This site on bacterial polyribonucleotide nucleotidyltransferase poses a problem of mixed chemistry. Exposed leucines and a phenylalanine lie among acidic and basic side chains, so a binder must cover greasy patches while accommodating charges of both signs.

Target sequence: MIEIQDDGSVTISCVSNEGAQAAKAKIEAITAEVEVGKVYDGTVVRLLDFGAIVNIMPGRDGLLHVSQIANERVNNVADYVKEGQAVRVKVLETDERGKIRLSMKALLEQQNAG

Starting antibody Fv: VH: QVQLQESGPGLVKPSETLSLTCTVSGGSISSGSKWWGWIRQPPGKGLEWIGSILVGGSTDYNPSLKSRVTISVDTSKNQFSLKMNSMTAADTAVYYCARKASLEDLGGGGSVAGAFGYWGQGTLVTVSS VL: QSALTQPPSVSGAPGQRVAISCTGSSANISKYGDVHWYQQLPRTAPKLLIYGDSNRPSGVPDRFSGSQSGTSASLVITGLQPEDEADYFCQSVDLREAAKVFGTGTKVTVL

Backbone model:
Amino acid sequence: MIEIQDDGSVTISCVSNEGAQAAKAKIEAITAEVEVGKVYDGTVVRLLDFGAIVNIMPGRDGLLHVSQIANERVNNVADYVKEGQAVRVKVLETDERGKIRLSMKALLEQQNAG
Amino acid sequence: QVQLQESGPGLVKPSETLSLTCTVSGGSISSGSKWWGWIRQPPGKGLEWIGSILVGGSTDYNPSLKSRVTISVDTSKNQFSLKMNSMTAADTAVYYCARKASLEDLGGGGSVAGAFGYWGQGTLVTVSS
Amino acid sequence: QSALTQPPSVSGAPGQRVAISCTGSSANISKYGDVHWYQQLPRTAPKLLIYGDSNRPSGVPDRFSGSQSGTSASLVITGLQPEDEADYFCQSVDLREAAKVFGTGTKVTVL
């Protein structure tokens, strides 16, 4: 059971240790902040002619620009990613409104170096 | 070579809905993964992207217009269309249909992300009582 | 929708060089995006002139060149010809709004 107090604190109460751990993980996922430079497992939500919208956390979508999809020139976004596809992306930037810029290319450069 | 031609009324009354159609010739609207778009230009002013559609896939709209715009495709007629509700005098403009640029048509090299390579002639829509 | 800022007009004599700036922000002109340029001759539709910051489509004379630096882009016309008299628009993607945006437009006058 998850309760939010009037002062903004969160109380977790469960009859079992496994229930308490699952509830704690859910709270942490909801309250987590997006970190620049961190890699996320995301899901492609929508294609654009200049990129894709990718969900990286509950309620957090970022823009994957076409220049950030691959180490080669991408003519058509749909040739590389599809709606609903799981992708790994690195956060390049966030702005003051919480908009998130993503890269798949940054991870490919890590692979080539390693 | 792909050609695009806008059609629809030149005069719309305030608060009414604009309906425009873009007829594509010299190629199939369904061929390849091509984006088709609408752009407008008020007389003597700049260009504003309205929205774009991928046949069989996503539709994407300018956030400032999204609440009153619908773009659709009729593949059997090789056409795509624009509907814009609640027209006002500020919506008076030349309306263009267009297709996303493709590297194979441009000679290769560089990024075409978000660019329009083929444009219709444009059609003037005046909003007046 | 935010617009990219361009000078309203520039002019030059035949054979001269003119430059058109396109000024944006980190949201719409950055190292992660591209700037395109369109030429619009009087009473005609825009025509793609430069794509991906600096690339010319087939048939565009090499006197047209583009570049991008920081939050700005530039179109340069060298050897200005009378037929270059037109309106010029830059275009990019606003990465914050996920929207295509055009510049305010520049009229080039050949003196």
């Amino acid at each position: 059971m998850i309760e939010i107090q009037d002062d903004g604190s969160v109380t977790i109460s469960c009859v079992s240790n496994e229930g308490a751990q699952a509830a704690k993980a859910k709270i942490e996922a909801i309250t987590a902040e997006v970190e620049v430079g961190k890699v996320y497992d995301g899901t492609v939500v929508r294609l654009l002619d200049f990129g894709a919208i990718v969900n990286i956390m509950p309620g957090r979508d970022g823009l994957l620009h076409v220049s950030q999809i691959a180490n080669e020139r991408v003519n058509n976004v749909a040739d590389y990613v599809k709606e609903g596809q799981a992708v790994r992306v690195k956060v390049l930037e966030t702005d003051e409104r919480g908009k998130i810029r993503l890269s798949m290319k940054a991870l490919l450069e890590q692979q080539n170096a390693g | 070579q792909v050609q695009l031609q806008e059609s629809g009324p030149g005069l719309v009354k305030p608060s009414e809905t604009l309906s425009l159609t873009c007829t594509v010739s010299g190629g199939s609207i369904s061929s390849g993964s091509k984006w088709w778009g609408w752009i407008r230009q008020p007389p003597g002013k700049g260009l504003e992207w309205i929205g774009s559609i991928l046949v069989g896939g996503s539709t994407d709209y300018n956030p400032s217009l999204k609440s009153r715009v619908t773009i659709s495709v009729d593949t059997s007629k090789n056409q795509f269309s624009l509907k814009m509700n609640s027209m006002t005098a500020a919506d008076t403009a030349v309306y263009y249909c267009a297709r996303k640029a493709s590297l194979e048509d441009l000679g290769g090299g560089g990024s075409v992300a978000g660019a329009f390579g083929y444009w219709g002639q444009g059609t003037l829509v005046t909003v007046s009582s | 929708q935010s617009a990219l800022t361009q000078p309203p007009s520039v002019s030059g004599a035949p054979g001269q060089r003119v430059a058109i700036s396109c000024t944006g922000s980190s949201a719409n002109i950055s190292k992660y995006g591209d700037v395109h340029w369109y030429q619009q001759l009087p009473r005609t539709a825009p025509k793609l002139l430069i794509y991906g910051d600096s690339n010319r489509p087939s048939g565009v004379p090499d006197r047209f060149s583009g570049s991008q630096s920081g939050t700005s882009a530039s179109l340069v016309i060298t050897g200005l010809q009378p037929e270059d008299e037109a309106d010029y628009f830059c275009q990019s993607v606003d990465l914050r709004e996920a929207a295509k945006v055009f510049g305010t437009g520049t009229k080039v006058t050949v003196l």

All structures and binding outcomes here are computed predictions, not measurements. Numbering runs sequentially along each chain. Binder residues are labelled heavy or light, and unlabelled residues belong to the target. Each step mutates the parent, the best design so far.

## Step 1

With heavy S58->Y/G114->Y, predicted affinity falls. In the parent, heavy S58 in CDR-H2 rests against L47 and hydrogen-bonds to E83, while heavy G114 in CDR-H3 grazes D49 and F50. The mutant has no reliable pose. Two new rings may crowd the interface, but neither can be blamed individually.

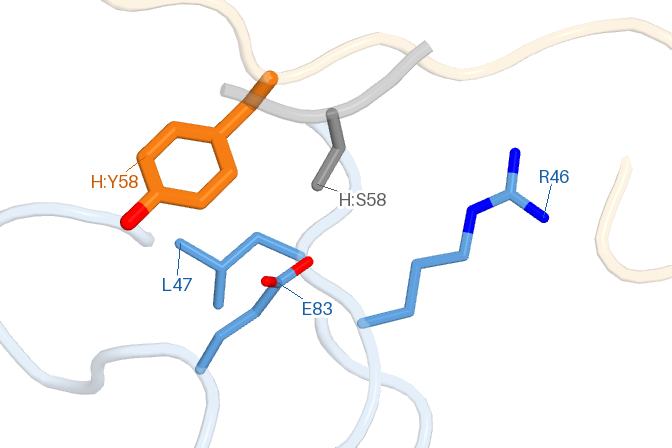
Heavy S58->Y near R46, L47 and E83, with the old side chain gray, the new one orange and target residues blue. Only one of the repeated predictions is pictured each time, with dashes for its possible hydrogen bonds; the discussion ignores those that don't recur across predictions.

## Step 2

Light L95->I leaves predicted binding essentially unchanged. This CDR-L3 leucine lies against L63, H65 and R101. Isoleucine loses H65 but keeps the others, and light Y32 picks up R101. Either aliphatic shape seems to serve, and the parent stays.

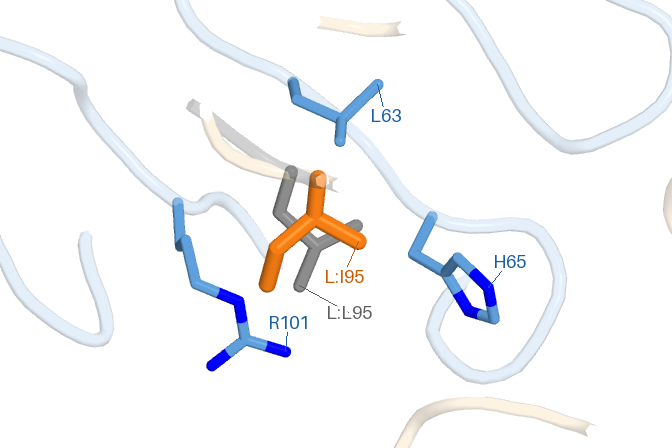
Light L95->I beside L63, H65 and R101.

## Step 3

Heavy K100->Q/light R96->I ranks about level with the parent and is not kept. In CDR-H3, glutamine gives up the lysine's packing on D49 and hydrogen bond to the N75 backbone. Light R96 forms salt bridges with D95 and E96 but sits near the like-charged R97; isoleucine simply rests against R97 and K99. Relieved repulsion and new CDR-H1 hydrogen bonds to N76 may offset the losses.

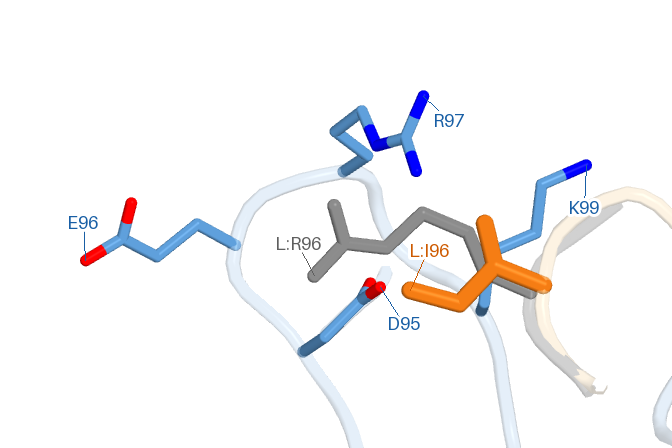
Light R96->I with D95, E96, R97 and K99.

## Step 4

After heavy S111->N/V112->I, the modelled interface is about as good as before. These CDR-H3 positions only brush R73 and N75, respectively. The asparagine also skims H65, V66 and S67, but neither replacement makes a firm contact, which may explain the flat result. The parent stands.

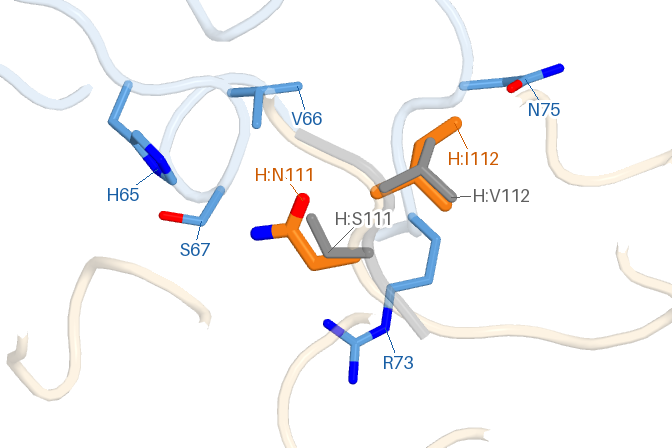
Heavy S111->N/V112->I near H65, V66, S67, R73 and N75.

## Step 5

Heavy L103->P/heavy G110->R/light K100->R is inferior by the score. In CDR-H3, proline keeps the leucine's contact with N75 but loses R73, while heavy R110 brings positive charge near R73. In CDR-L3, arginine preserves the lysine's salt bridge with D49 and packing on F50. The heavy mutations are therefore the likelier cause, though neither is isolated.

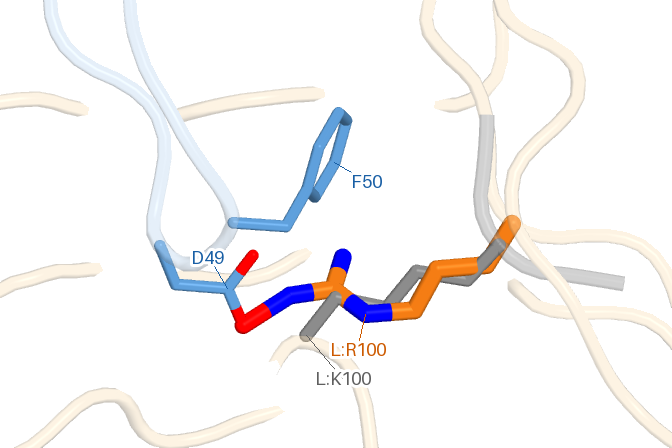
Light K100->R against D49 and F50.

## Step 6

Predicted binding is reduced by heavy S33->Y/light G33->L. Both small CDR1 residues start at the fringe, the serine near N76 and A78 and the glycine near H65. No dependable pose emerges for the mutant, so crowding is only a guess.

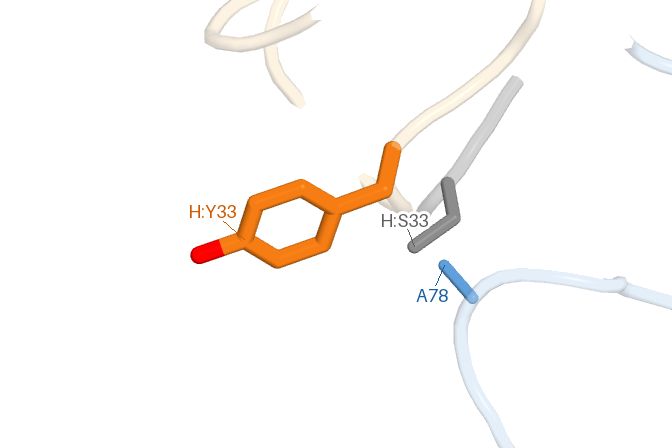
Heavy S33->Y near A78.

## Step 7

With light Y32->D/R96->F, the modelled interface improves, giving a new parent. Light Y32 in CDR-L1 touches Q68 and makes backbone hydrogen bonds to H65 and S67; aspartate instead forms a salt bridge with R101. Light F96 abandons the arginine's salt bridges and lies across E93, T94, D95, K99 and R101, while light A98 gains contact with L63.

A flat ring can cover the hydrocarbon stems of charged side chains without repelling R97. That plausibly helps, but the credit belongs to the pair.

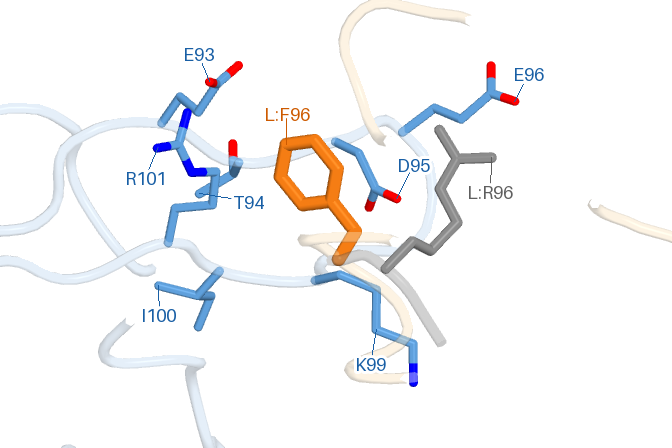
Light R96->F among E93, T94, D95, E96, K99, I100 and R101.

## Step 8

Heavy W35->F/light G33->D ranks higher and is carried forward. In CDR-H1, phenylalanine covers L47, L48 and D49 just as tryptophan does. The new aspartate only grazes H65, where glycine has no steady contact in this parent. The smaller ring may fit more easily, or the acid may suit the basic neighbourhood; the contacts do not settle it.

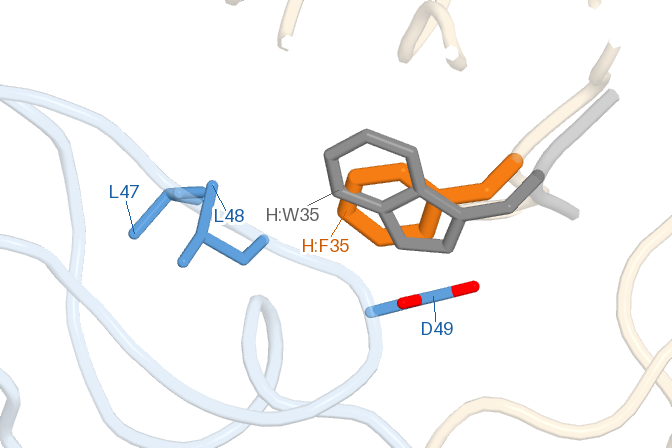
Heavy W35->F against L47, L48 and D49.

## Step 9

The modelled interface deteriorates with heavy F35->W/light D32->Y, which restores two starting residues. The tryptophan keeps the same partners. In this parent, light D32 has both the R101 salt bridge and backbone hydrogen bonds to H65 and S67; tyrosine loses these and leans on L92, E93 and R101. The pose shifts, and light L95 leaves H65. Losing the polar anchor is a plausible cause, though the tryptophan may contribute.

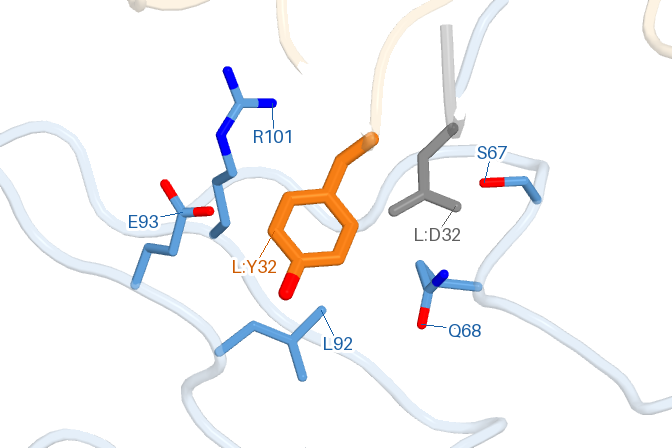
Light D32->Y with S67, Q68, L92, E93 and R101.

## Step 10

Predicted affinity rises with heavy T59->A, and the mutant becomes the parent. Threonine and alanine alike barely reach R46 from CDR-H2. The gain belongs to this single mutation, yet the contacts do not explain it.

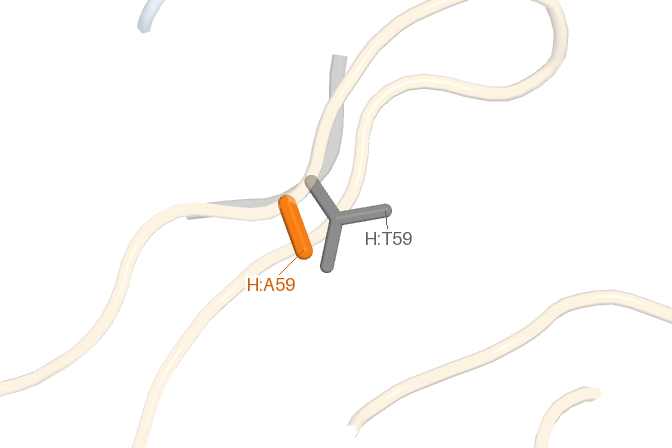
Heavy T59->A, with no target residue close enough to be drawn.

## Step 11

Heavy D60->S/G109->D/V112->T is superior by the score, so all three are kept. Heavy S60 replaces a salt bridge to R46 with a hydrogen bond and still contacts L48. In CDR-H3, where neither old residue has a steady partner, heavy D109 gains a backbone hydrogen bond to R73 and heavy T112 skims N75. A neutral residue may sit more comfortably against leucine, and an acid near arginine, but their effects cannot be separated.

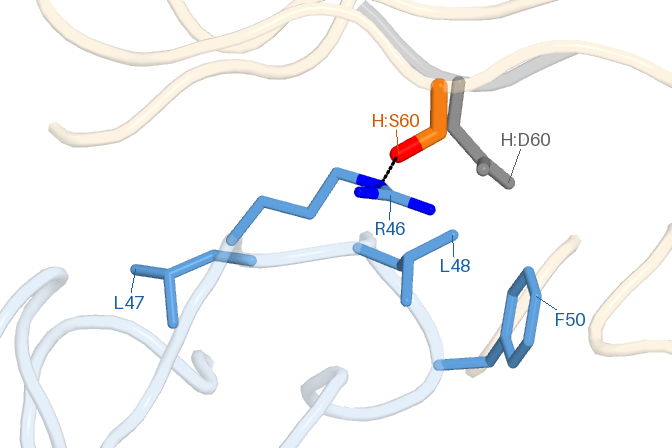
Heavy D60->S with R46, L47, L48 and F50.

## Step 12

Heavy G114->Y, now on its own, ranks lower. Where glycine hardly touches the target, tyrosine presses on D49, F50 and V66 and makes a backbone-to-backbone hydrogen bond with D49. However, heavy A113 loses F50, and light D32 loses its hydrogen bond to H65. The ring seems to displace useful contacts, so touching more of the target need not help.

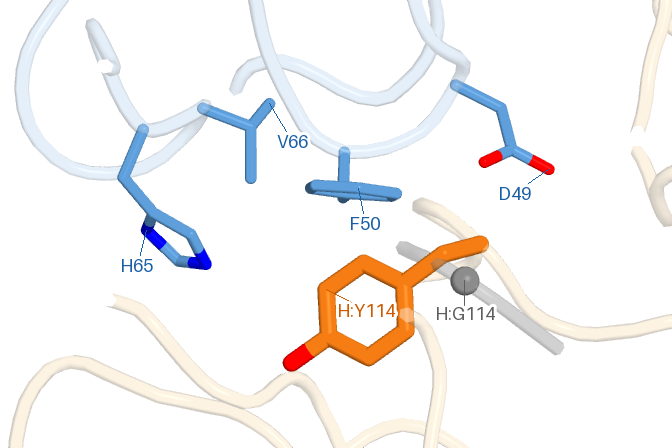
Heavy G114->Y among D49, F50, H65 and V66.

## Step 13

With heavy L103->H/light A98->M, predicted binding is reduced. Histidine settles against N75, which leucine now barely reaches. In CDR-L3, methionine extends beyond the alanine's partner, L63, to I53 and G62. Meanwhile heavy S60 loses R46 and L48. The longer side chain may nudge the binder out of place, though the histidine could also be responsible.

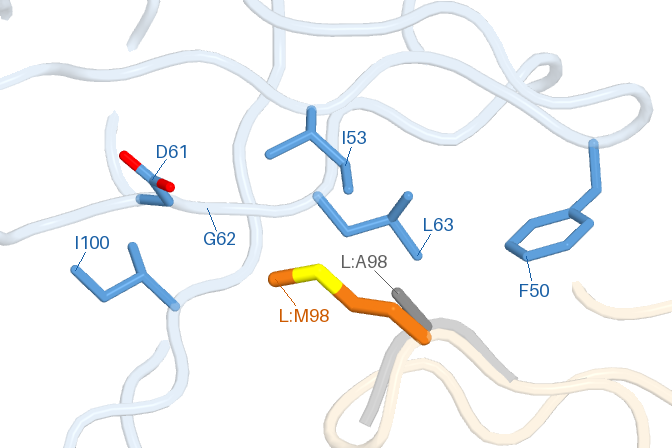
Light A98->M near F50, I53, D61, G62, L63 and I100.

## Step 14

Heavy S58->G/T112->A makes no clear difference to predicted affinity, and the parent remains. Glycine gives up the serine's hydrogen bonds to E83, and alanine loses a faint touch on N75. Heavy S60 again loses R46 and L48, while heavy A59 gains a backbone hydrogen bond to R46. The serine contacts thus look replaceable, which also cautions against blaming step 13 on heavy S60 alone.

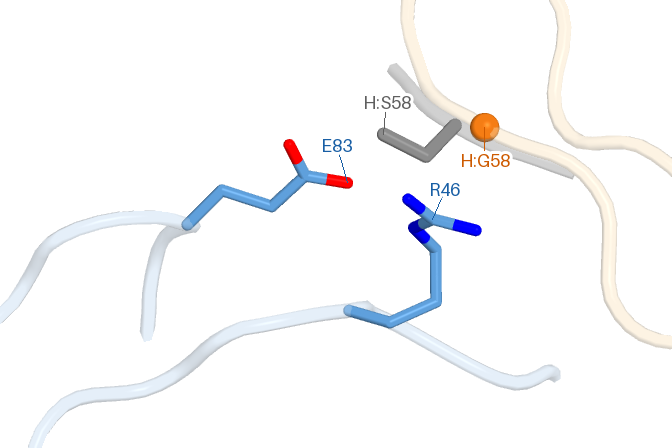
Heavy S58->G near R46 and E83.

## Step 15

Predicted affinity falls with heavy L54->E/light A98->K. In CDR-H2, leucine packs against L47, whereas glutamate scarcely touches it. Lysine, like the earlier methionine, stretches past L63 to I53 and G62, and light D32 loses its hydrogen bond to H65. Both mutations put charge against nonpolar surface, probably at a cost in shedding water.

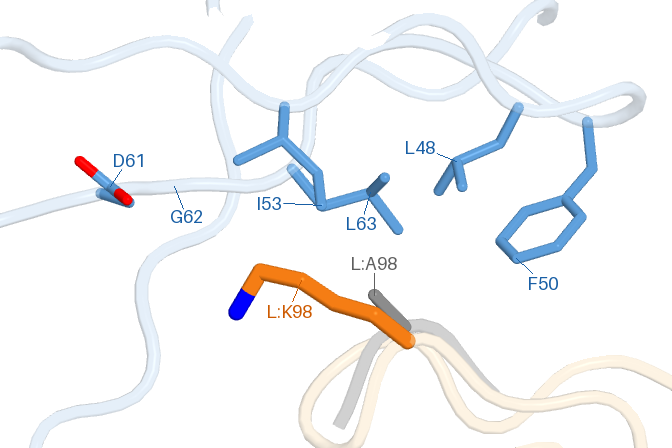
Light A98->K near L48, F50, I53, D61, G62 and L63.

## Step 16

Heavy S58->Y/L103->W/G114->Q ranks far lower than the parent. Tyrosine trades the E83 hydrogen bonds for contact with L47 and L48, and tryptophan, like leucine, only grazes N75. Glutamine moves onto F50 as heavy A113 loses it, echoing step 12. The hydrogen bonds from heavy S60 to R46 and heavy D109 to R73 also vanish. Since glycine is tolerated at heavy 58, added bulk is a likelier explanation than losing E83.

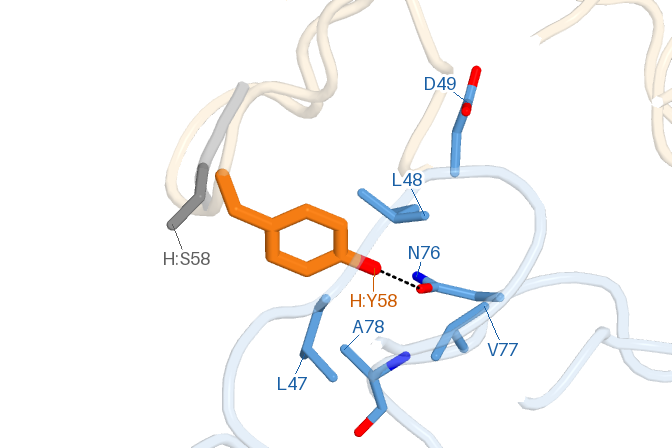
Heavy S58->Y with L47, L48, D49, N76, V77 and A78, the old binder laid onto the new pose.

## The final design

The best design comes from step 11 and carries heavy W35->F/T59->A/D60->S/G109->D/V112->T and light Y32->D/G33->D/R96->F. It ranks far higher than the start, with a confidently predicted interface.

Final sequence: VH: QVQLQESGPGLVKPSETLSLTCTVSGGSISSGSKFWGWIRQPPGKGLEWIGSILVGGSASYNPSLKSRVTISVDTSKNQFSLKMNSMTAADTAVYYCARKASLEDLGGDGSTAGAFGYWGQGTLVTVSS VL: QSALTQPPSVSGAPGQRVAISCTGSSANISKDDDVHWYQQLPRTAPKLLIYGDSNRPSGVPDRFSGSQSGTSASLVITGLQPEDEADYFCQSVDLFEAAKVFGTGTKVTVL

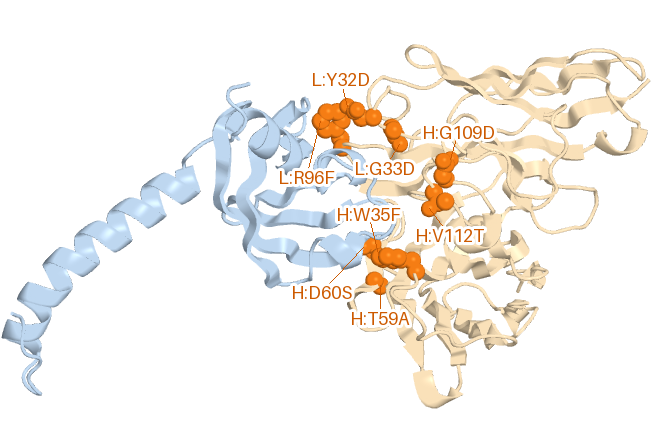
The whole final complex, target pale blue and binder pale orange, with side chains that differ from the start as orange spheres.

## What this target wants

The predictions favor compact nonpolar cover: heavy F35 and heavy L54 at the L47 patch, heavy A113 and light V93 on F50, and light L95 and light A98 on L63. An aromatic residue at light 96 suits the surface from E93 to R101.

Around these, they favor an acid at light 32 for R101, a base at light 100 for D49, and hydrogen bonds from heavy S60 to R46 and heavy D109 to R73. Alanine is preferred to threonine at heavy 59. Many of these choices arise in combination, so their individual worth is uncertain.

The clearest thing to avoid is bulk at heavy 114. Designs with tyrosine at heavy 58, a long side chain at light 98 or an acid at heavy 54 also rank lower, though always alongside other mutations.